Designing a minibinder for a Flavobacteriaceae Roadblock/LAMTOR2 domain-containing protein

Target sequence: MIDIEQIKADTGANIVIIVDNYGTIINSTETEYVKNFALMTESAFSMCDALLKDMTNNNLEQLIAKSKESLFIANRLDENSIILITTDNLSKFGLLLKHMNSIKNK

Starting binder: MRIEIIFEDGKLFVSVDMDDDEKEAKFKLKVPNSPRSILGGLALIELASLLAGPNVELKVKPRKDGDYVVFDVVIRKKN

Computed backbone of the complex, before any changes:
């Protein structure tokens, strides 16, 4: 079982969510107002994955969306779920990315 | 405005920097001519626009190029 509260503590993330392939929250460090965000995130990941499958023979494993004010990372955990992390602390981008790359399921 | 979209080794990186002095970003996105790829291309363009925030205009012109659809994209800061 992935410990999302530990991930949040280790990374300084604002929110950590595990979402299934239907956009349903499996686990979340936040309980209010995250449902639409989780659904929208899974949908974006899935549509980008479909494009990249058609363009290459690789699946989308990691989506990073970055602006000056915020960072969003979504990783494929297994065939059934993604983990998504957001933060406003971009000074730790490299550390967060290293941590997210280590979370990968087998 | 500067936009980076990089796909490498299963990783998709989308970055928007609004502090750049340029008033617009222009790029082309070439996707396979299939419904899934067209929707995915539009989703990627929309993600870039969302990262830029509410103070931008988005123009997307699709055109067919053989077995591909090319989106000519302009994202421009509002005055």
């Amino acid at each position: 079982m992935i410990d999302i509260e530990q991930i949040k503590a280790d990374t300084g993330a604002n929110i950590v969510i595990i979402v299934d392939n239907y956009g349903t929250i499996i686990n979340s460090t936040e309980t209010e107002y995250v449902k639409n965000f989780a659904l929208m995130t899974e949908s974006a990941f899935s549509m980008c994955d479909a494009l990249l499958k058609d363009m290459t023979n690789n699946n989308l494993e990691q989506l990073i969306a970055k602006s000056k004010e915020s960072l969003f990372i979504a990783n494929r955990l297994d065939e059934n779920s993604i983990i998504l992390i957001t933060t406003d602390n971009l000074s730790k981008f490299g550390l967060l990315l290293k941590h997210m790359n280590s979370i990968k399921n087998k | 405005m500067r936009i980076e979209i990089i796909f490498e080794d299963g990783k998709l990186f989308v970055s928007v920097d609004m502090d750049d002095d340029e008033k617009e970003a222009k790029f082309k996105l070439k996707v396979p001519n299939s419904p899934r790829s067209i929707l995915g291309g539009l989703a990627l363009i929309e993600l870039a626009s969302l990262l830029a925030g509410p103070n931008v205009e988005l123009k997307v012109k699709p055109r067919k190029d053989g077995d591909y659809v090319v989106f000519d994209v302009v994202i421009r800061k509002k005055n």

All structures and binding outcomes here came from prediction, and none was measured.

1. The first variant combined F7→M in the binder's first strand with A43→V in its helix. F7 had rested on target L52 and T56, and A43 on target M47. The model judged it more likely to bind than the starting design, and it became the reference. M7 lay against target M55, while V43 reached target A44, M47 and C48. Fuller coverage of that nonpolar helical surface may have helped, though neither substitution was tested alone.

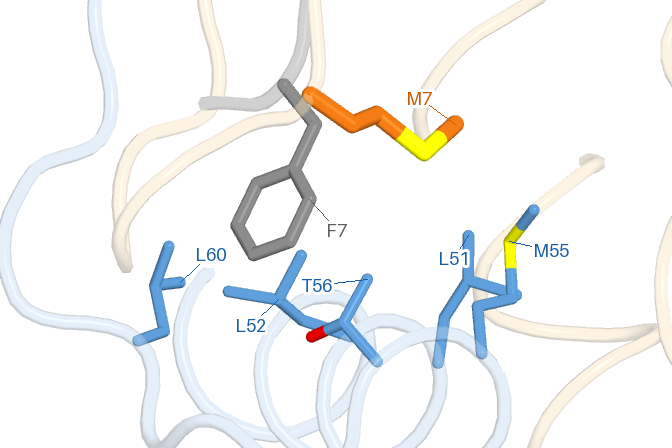
F7→M is shown near target L51, L52, M55, T56 and L60, with the old side chain gray, the new one orange and target residues blue. These views use one predicted model apiece and draw its polar contacts as dashes; the discussion ignores those that don't recur across predictions.

2. F13→K and V16→I altered the binder's second strand. F13 had packed against target I64 and K66, and V16 had hydrogen-bonded to K66, backbone to backbone. By the score, the variant was far inferior to the reference. No reliable pose emerged. Replacing an aromatic ring with a positive charge beside a target lysine was one plausible cause.

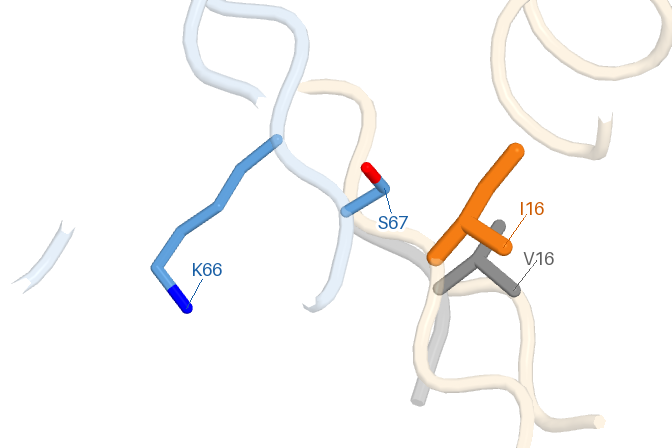
V16→I is shown with target K66 and S67.

3. F13→K next appeared with G10→Y, D17→E and R36→F. Besides F13's contacts, G10 had formed backbone bonds with target E61 and Q62, D17 had touched target K68, and R36 target A50. Binding was much less likely, by the model. Y10 added packing on target N58 and E61, and F36 still met A50, but K13 touched only I64 and E17 had no stable partner. Losses around K66 and K68 may have outweighed the gain.

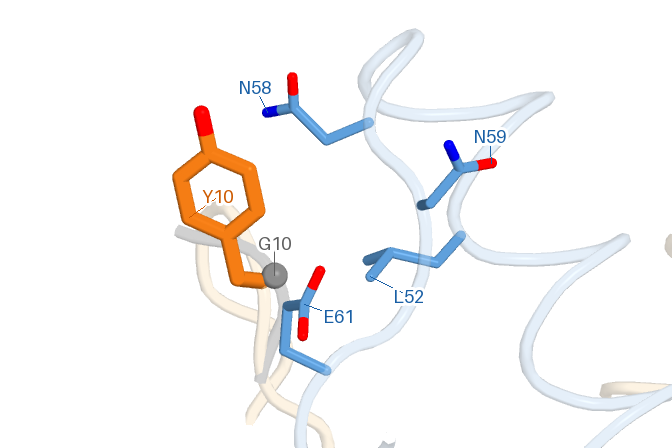
G10→Y is shown with target L52, N58, N59 and E61.

4. K11→E and S15→P replaced second-strand residues that had only grazed the target, K11 at L52, L60 and Q62, and S15 at K66. The score placed this variant below the reference. E11 packed on Q62 and P15 stayed marginal, so the contacts did not explain the decline. Proline, which lacks a backbone NH, may have unsettled the strand.

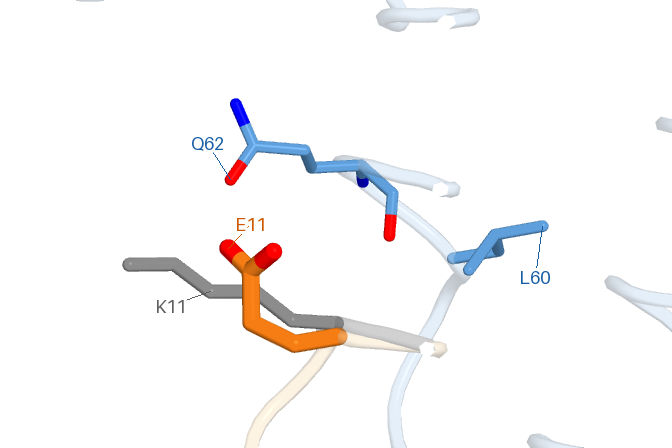
K11→E is shown with target L60 and Q62.

5. D9→H changed a loop residue that had brushed target N58, and V43→I enlarged the side chain on target A44, M47 and C48. The predicted likelihood of binding was about unchanged, and the reference stayed. Both new residues kept the old contacts, suggesting that position 43 had room for another carbon but little use for it.

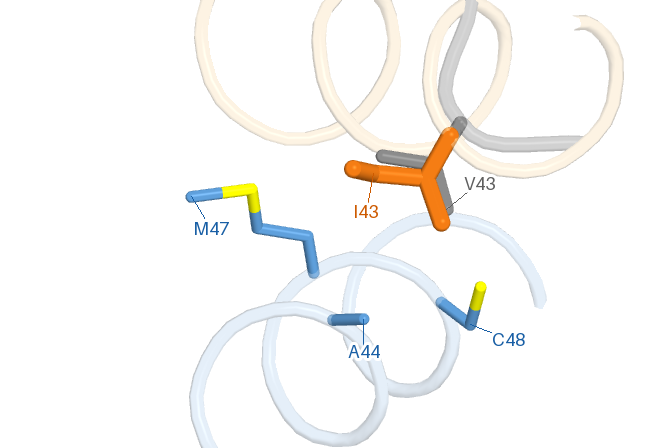
V43→I is shown with target A44, M47 and C48.

6. V14→Y was paired with K30→M. V14 had made backbone bonds to target I64 and K66, while K30, in the third strand, had scarcely reached target M55. This variant proved far inferior by the score. The model could not place it confidently, perhaps because a bulky tyrosine prevented the binder and target strands from pairing.

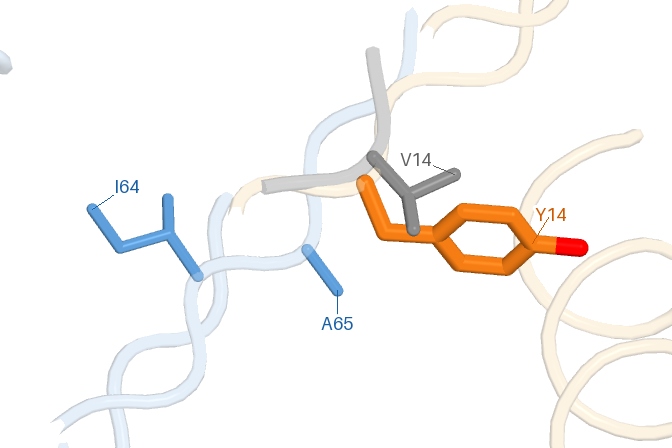
V14→Y is shown with target I64 and A65.

7. L12→N came with three helix substitutions, R36→L, G41→A and L44→F. L12 had packed on target C48, L60 and L63 and made backbone bonds to Q62 and I64. R36 had touched target A50, G41 had grazed target L51, and L44 had met C48. The model found binding much less likely and gave no dependable pose. Burying a polar asparagine among nonpolar residues was probably costly, though the added bulk at 41 and 44 could also have interfered.

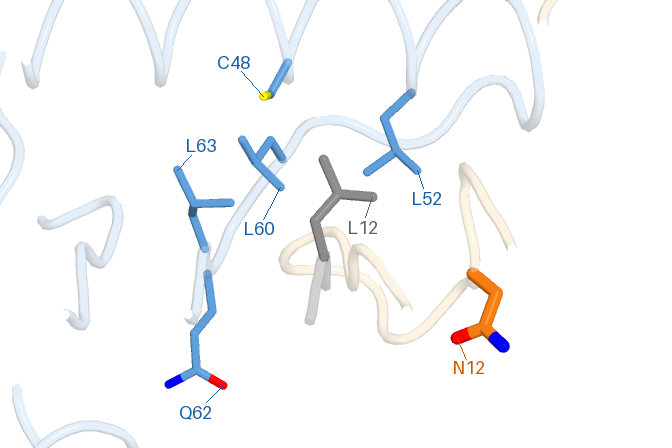
L12→N is shown with target C48, L52, L60, Q62 and L63, with the variant laid onto the earlier design's pose.

8. F13→V shrank the side chain on target I64 and K66, while G40→A added a methyl where the binder's helix had skimmed target M47 and L51. The result was far inferior by the score. A40 packed on both residues, but V13 reached only I64. Binder S34 also lost its hydrogen bond to target D54, and V43 its contact with target C48. The methyl may have wedged the helices apart, or valine may have been too short to replace the ring.

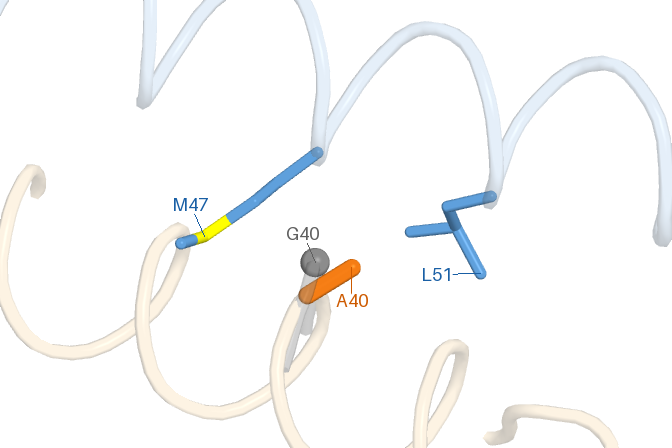
G40→A is shown with target M47 and L51.

9. This variant carried S15→H, V16→L, P32→V and L51→H. S15 had lightly touched target K66, and V16 had bonded to its backbone. P32 had rested on target D54 and M55, and binder L51 on target A65, K66 and S67. By the model, it was much less likely to bind. With no trustworthy pose, the cause stayed uncertain, although polar histidine seemed a poor replacement for a packed leucine.

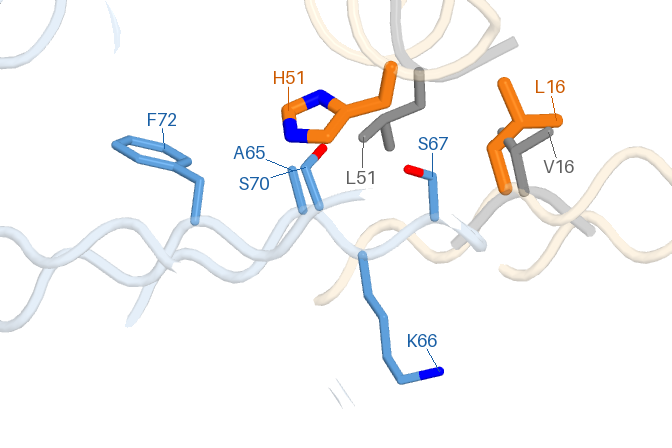
L51→H and V16→L are shown with target A65, K66, S67, S70 and F72.

10. D19→E lengthened a loop residue that had formed a salt bridge with target K68, and G40→E placed a charge beside target M47 and L51. The score fell far below the reference's. No convincing pose remained. As with alanine, a side chain at 40 may have crowded the helices, now with the added cost of burying a carboxylate.

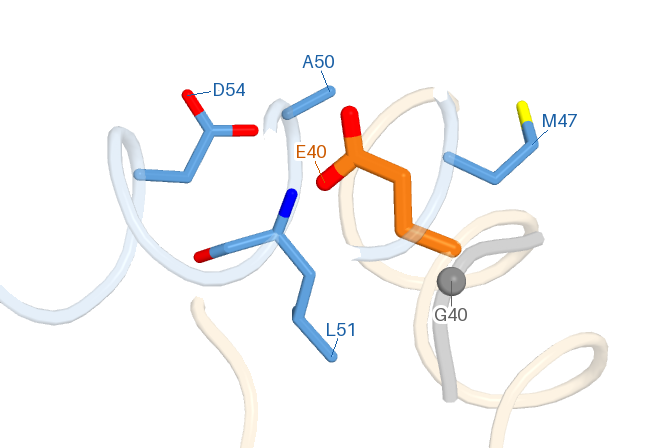
G40→E is shown with target M47, A50, L51 and D54.

11. S15→K and V16→I changed the residues that had, respectively, grazed target K66 and bonded to its backbone. Binding again became much less likely, by the model, and no pose was dependable. K15 may have repelled K66. However, all three variants that enlarged V16 had lost their pose, hinting at limited room there.

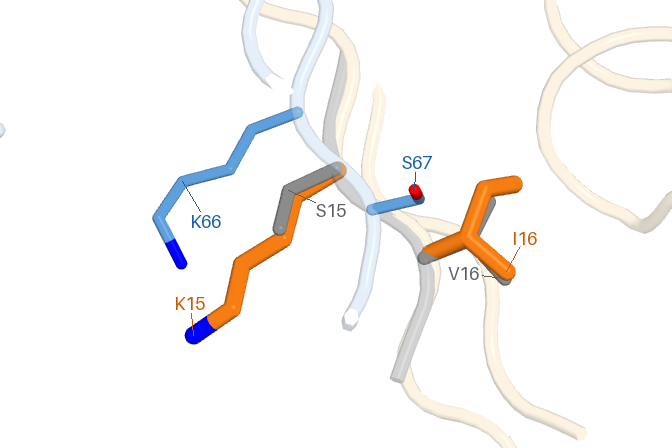
V16→I and S15→K are shown with target K66 and S67.

12. D19→E, at the salt bridge to target K68, was joined by S37→Y, at a helix residue that had hydrogen-bonded to target D54. By the score this pair was far inferior. It could not be positioned reliably. Tyrosine was probably too long to reproduce serine's close bond, though E19, now present in two such outcomes, could also have been responsible.

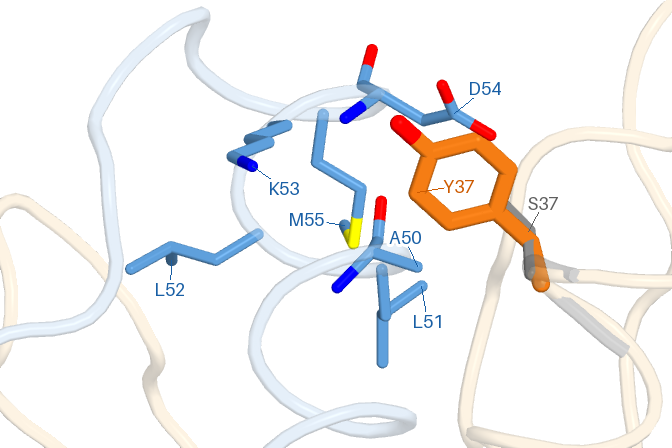
S37→Y is shown with target A50 through M55, with the variant laid onto the earlier design's pose.

13. P32→L, S34→T, L39→N and L44→I were made together. P32 had packed on target D54 and M55, S34 had hydrogen-bonded to D54, L39 had grazed target M47, and L44 had packed on target C48. The variant was superior by the score and became the reference. L32 and T34 kept their partners, while N39 and I44 touched the target only lightly. Binder R36 gained packing on D54, and M7 shifted from M55 to target L51 and L52, although binder L12 and V31 each lost a contact. A better fit around D54 may have been the benefit.

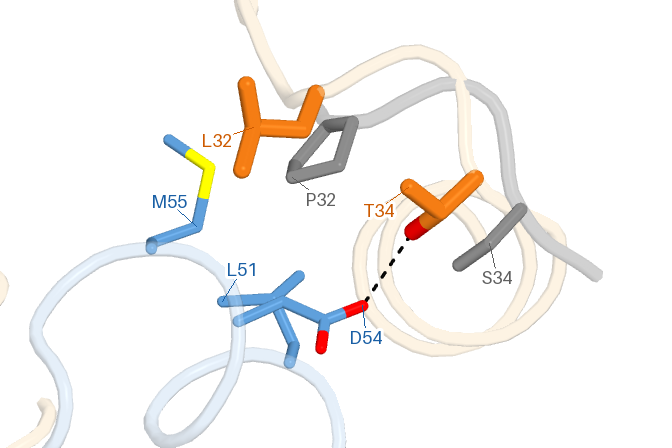
P32→L and S34→T are shown with target L51, D54 and M55.

14. R2→P changed a residue with no lasting target contact, and G10→R added a side chain where the loop had made only backbone bonds to target E61 and Q62. The model rated binding more likely, making this the new reference. R10 kept those bonds, hydrogen-bonded to target N58 and packed on N58 and E61. Binder D9 gained a backbone hydrogen bond to target T56, and M7 regained target M55. Arginine plausibly suited the acidic E61, but P2, still out of contact, might have helped by stiffening the binder.

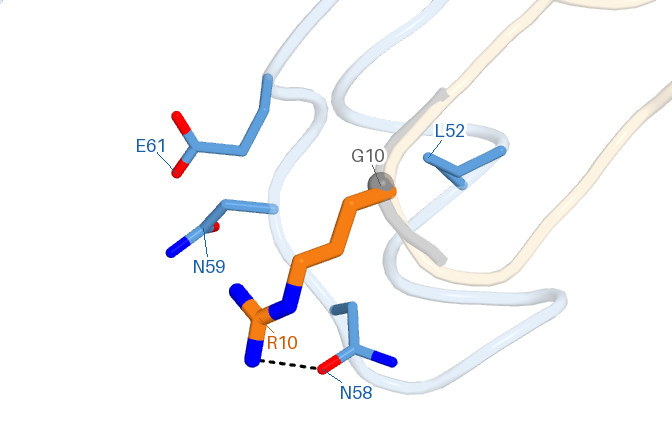
G10→R is shown with target L52, N58, N59 and E61.

15. E8→N, F13→N, V14→I and G41→I came next. E8 had brushed target L52 and T56, F13 and V14 had engaged target I64 and K66, and G41 had skimmed target L51. The variant was inferior by the score. It adopted a different pose, with N8 hydrogen-bonded to the backbone of target N59, E61 and Q62 and packed on L60. N13, I14 and I41 held no steady contacts, so the new bonds apparently did not make up for the lost strand pairing.

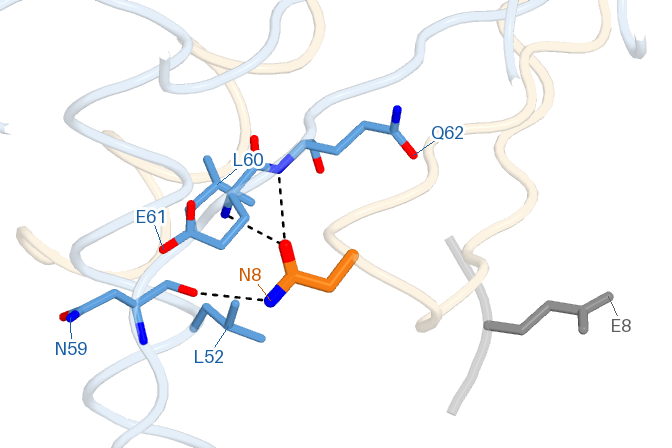
E8→N is shown with target L52 and N59 through Q62, with the old binder laid onto the new pose.

16. R36→K and I44→E both lay in the binder's helix. R36 had packed on target A50 and D54 and formed a salt bridge with D54, while I44 had lightly touched target C48 and L51. Binding was much less likely, by the model, with no credible pose. Lysine preserved the charge, making a glutamate beside nonpolar residues the likelier cause, though the two were not separated.

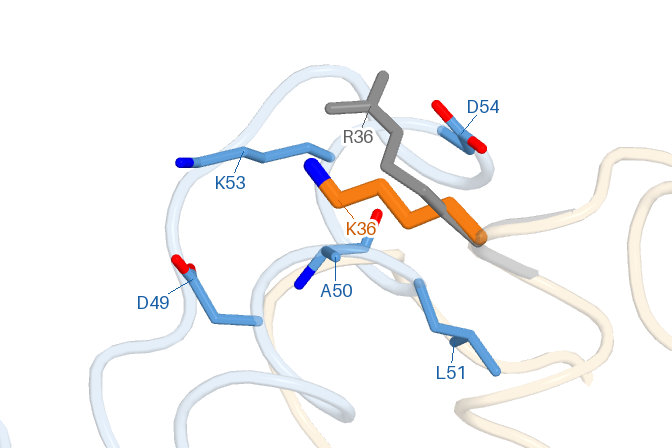
R36→K is shown with target D49, A50, L51, K53 and D54, with the variant laid onto the earlier design's pose.

17. R10→G and T34→S restored two starting residues. R10 had engaged target N58, E61 and Q62, and T34 had hydrogen-bonded to target D54. The score was about level, and the reference was kept. G10 retained the backbone bonds and S34 the bond to D54, while the D9 bond to target T56 and M7's contact with target M55 disappeared. Neither the arginine nor threonine's methyl therefore appeared essential.

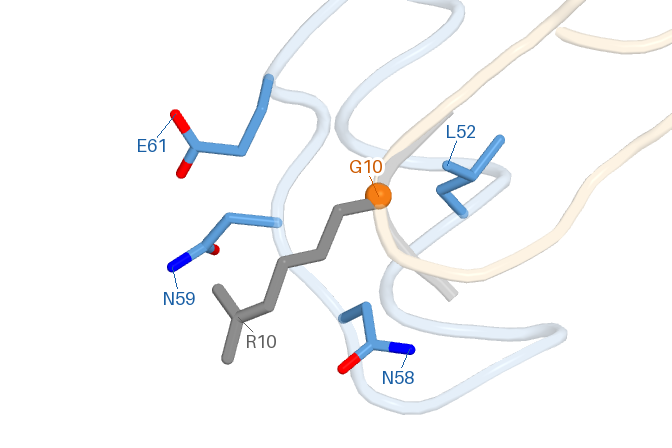
R10→G is shown with target L52, N58, N59 and E61.

Variant 14 was the best overall, with a confidently predicted interface and a score far superior to the start's. It carried R2→P, F7→M, G10→R, P32→L, S34→T, L39→N, A43→V and L44→I.

Final binder: MPIEIIMEDRKLFVSVDMDDDEKEAKFKLKVLNTPRSINGGLVIIELASLLAGPNVELKVKPRKDGDYVVFDVVIRKKN

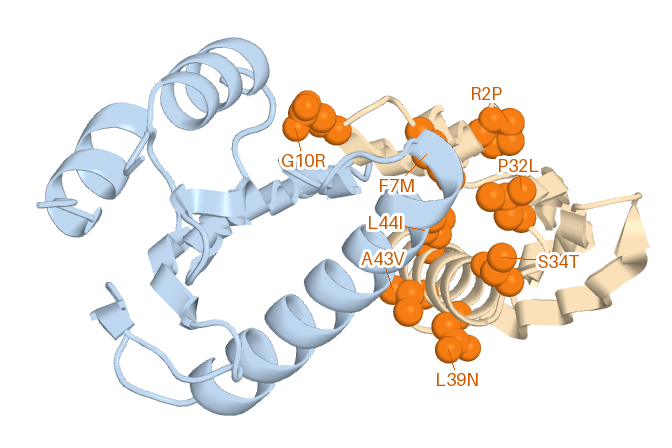
The final complex is shown with the target pale blue, the binder pale orange and side chains that differ from the start as orange spheres.

The predictions favored a binder that paired its backbone with target E61, Q62, I64 and K66 through positions 10, 12, 14 and 16. The preferred side chains along that strand were leucine at 12 against target C48 and L63, phenylalanine at 13 across I64 and K66, and valines at 14 and 16. Binder D19 supplied a charge partner for target K68.

On the target's helical face, the model favored nonpolar packing from binder M7, L32 and valine or isoleucine at 43, with binder L47 and L51 covering target A65. Target D54 was best met by small hydroxyl side chains at 34 and 37 and arginine at 36.

The predictions argued against added bulk at binder 14, 16, 37, 40 or 41, polar or charged residues at 12, 44 or 51, proline within the paired strand, and replacing F13 or D19. Because substitutions always came in groups, these preferences remained inferences about individual positions.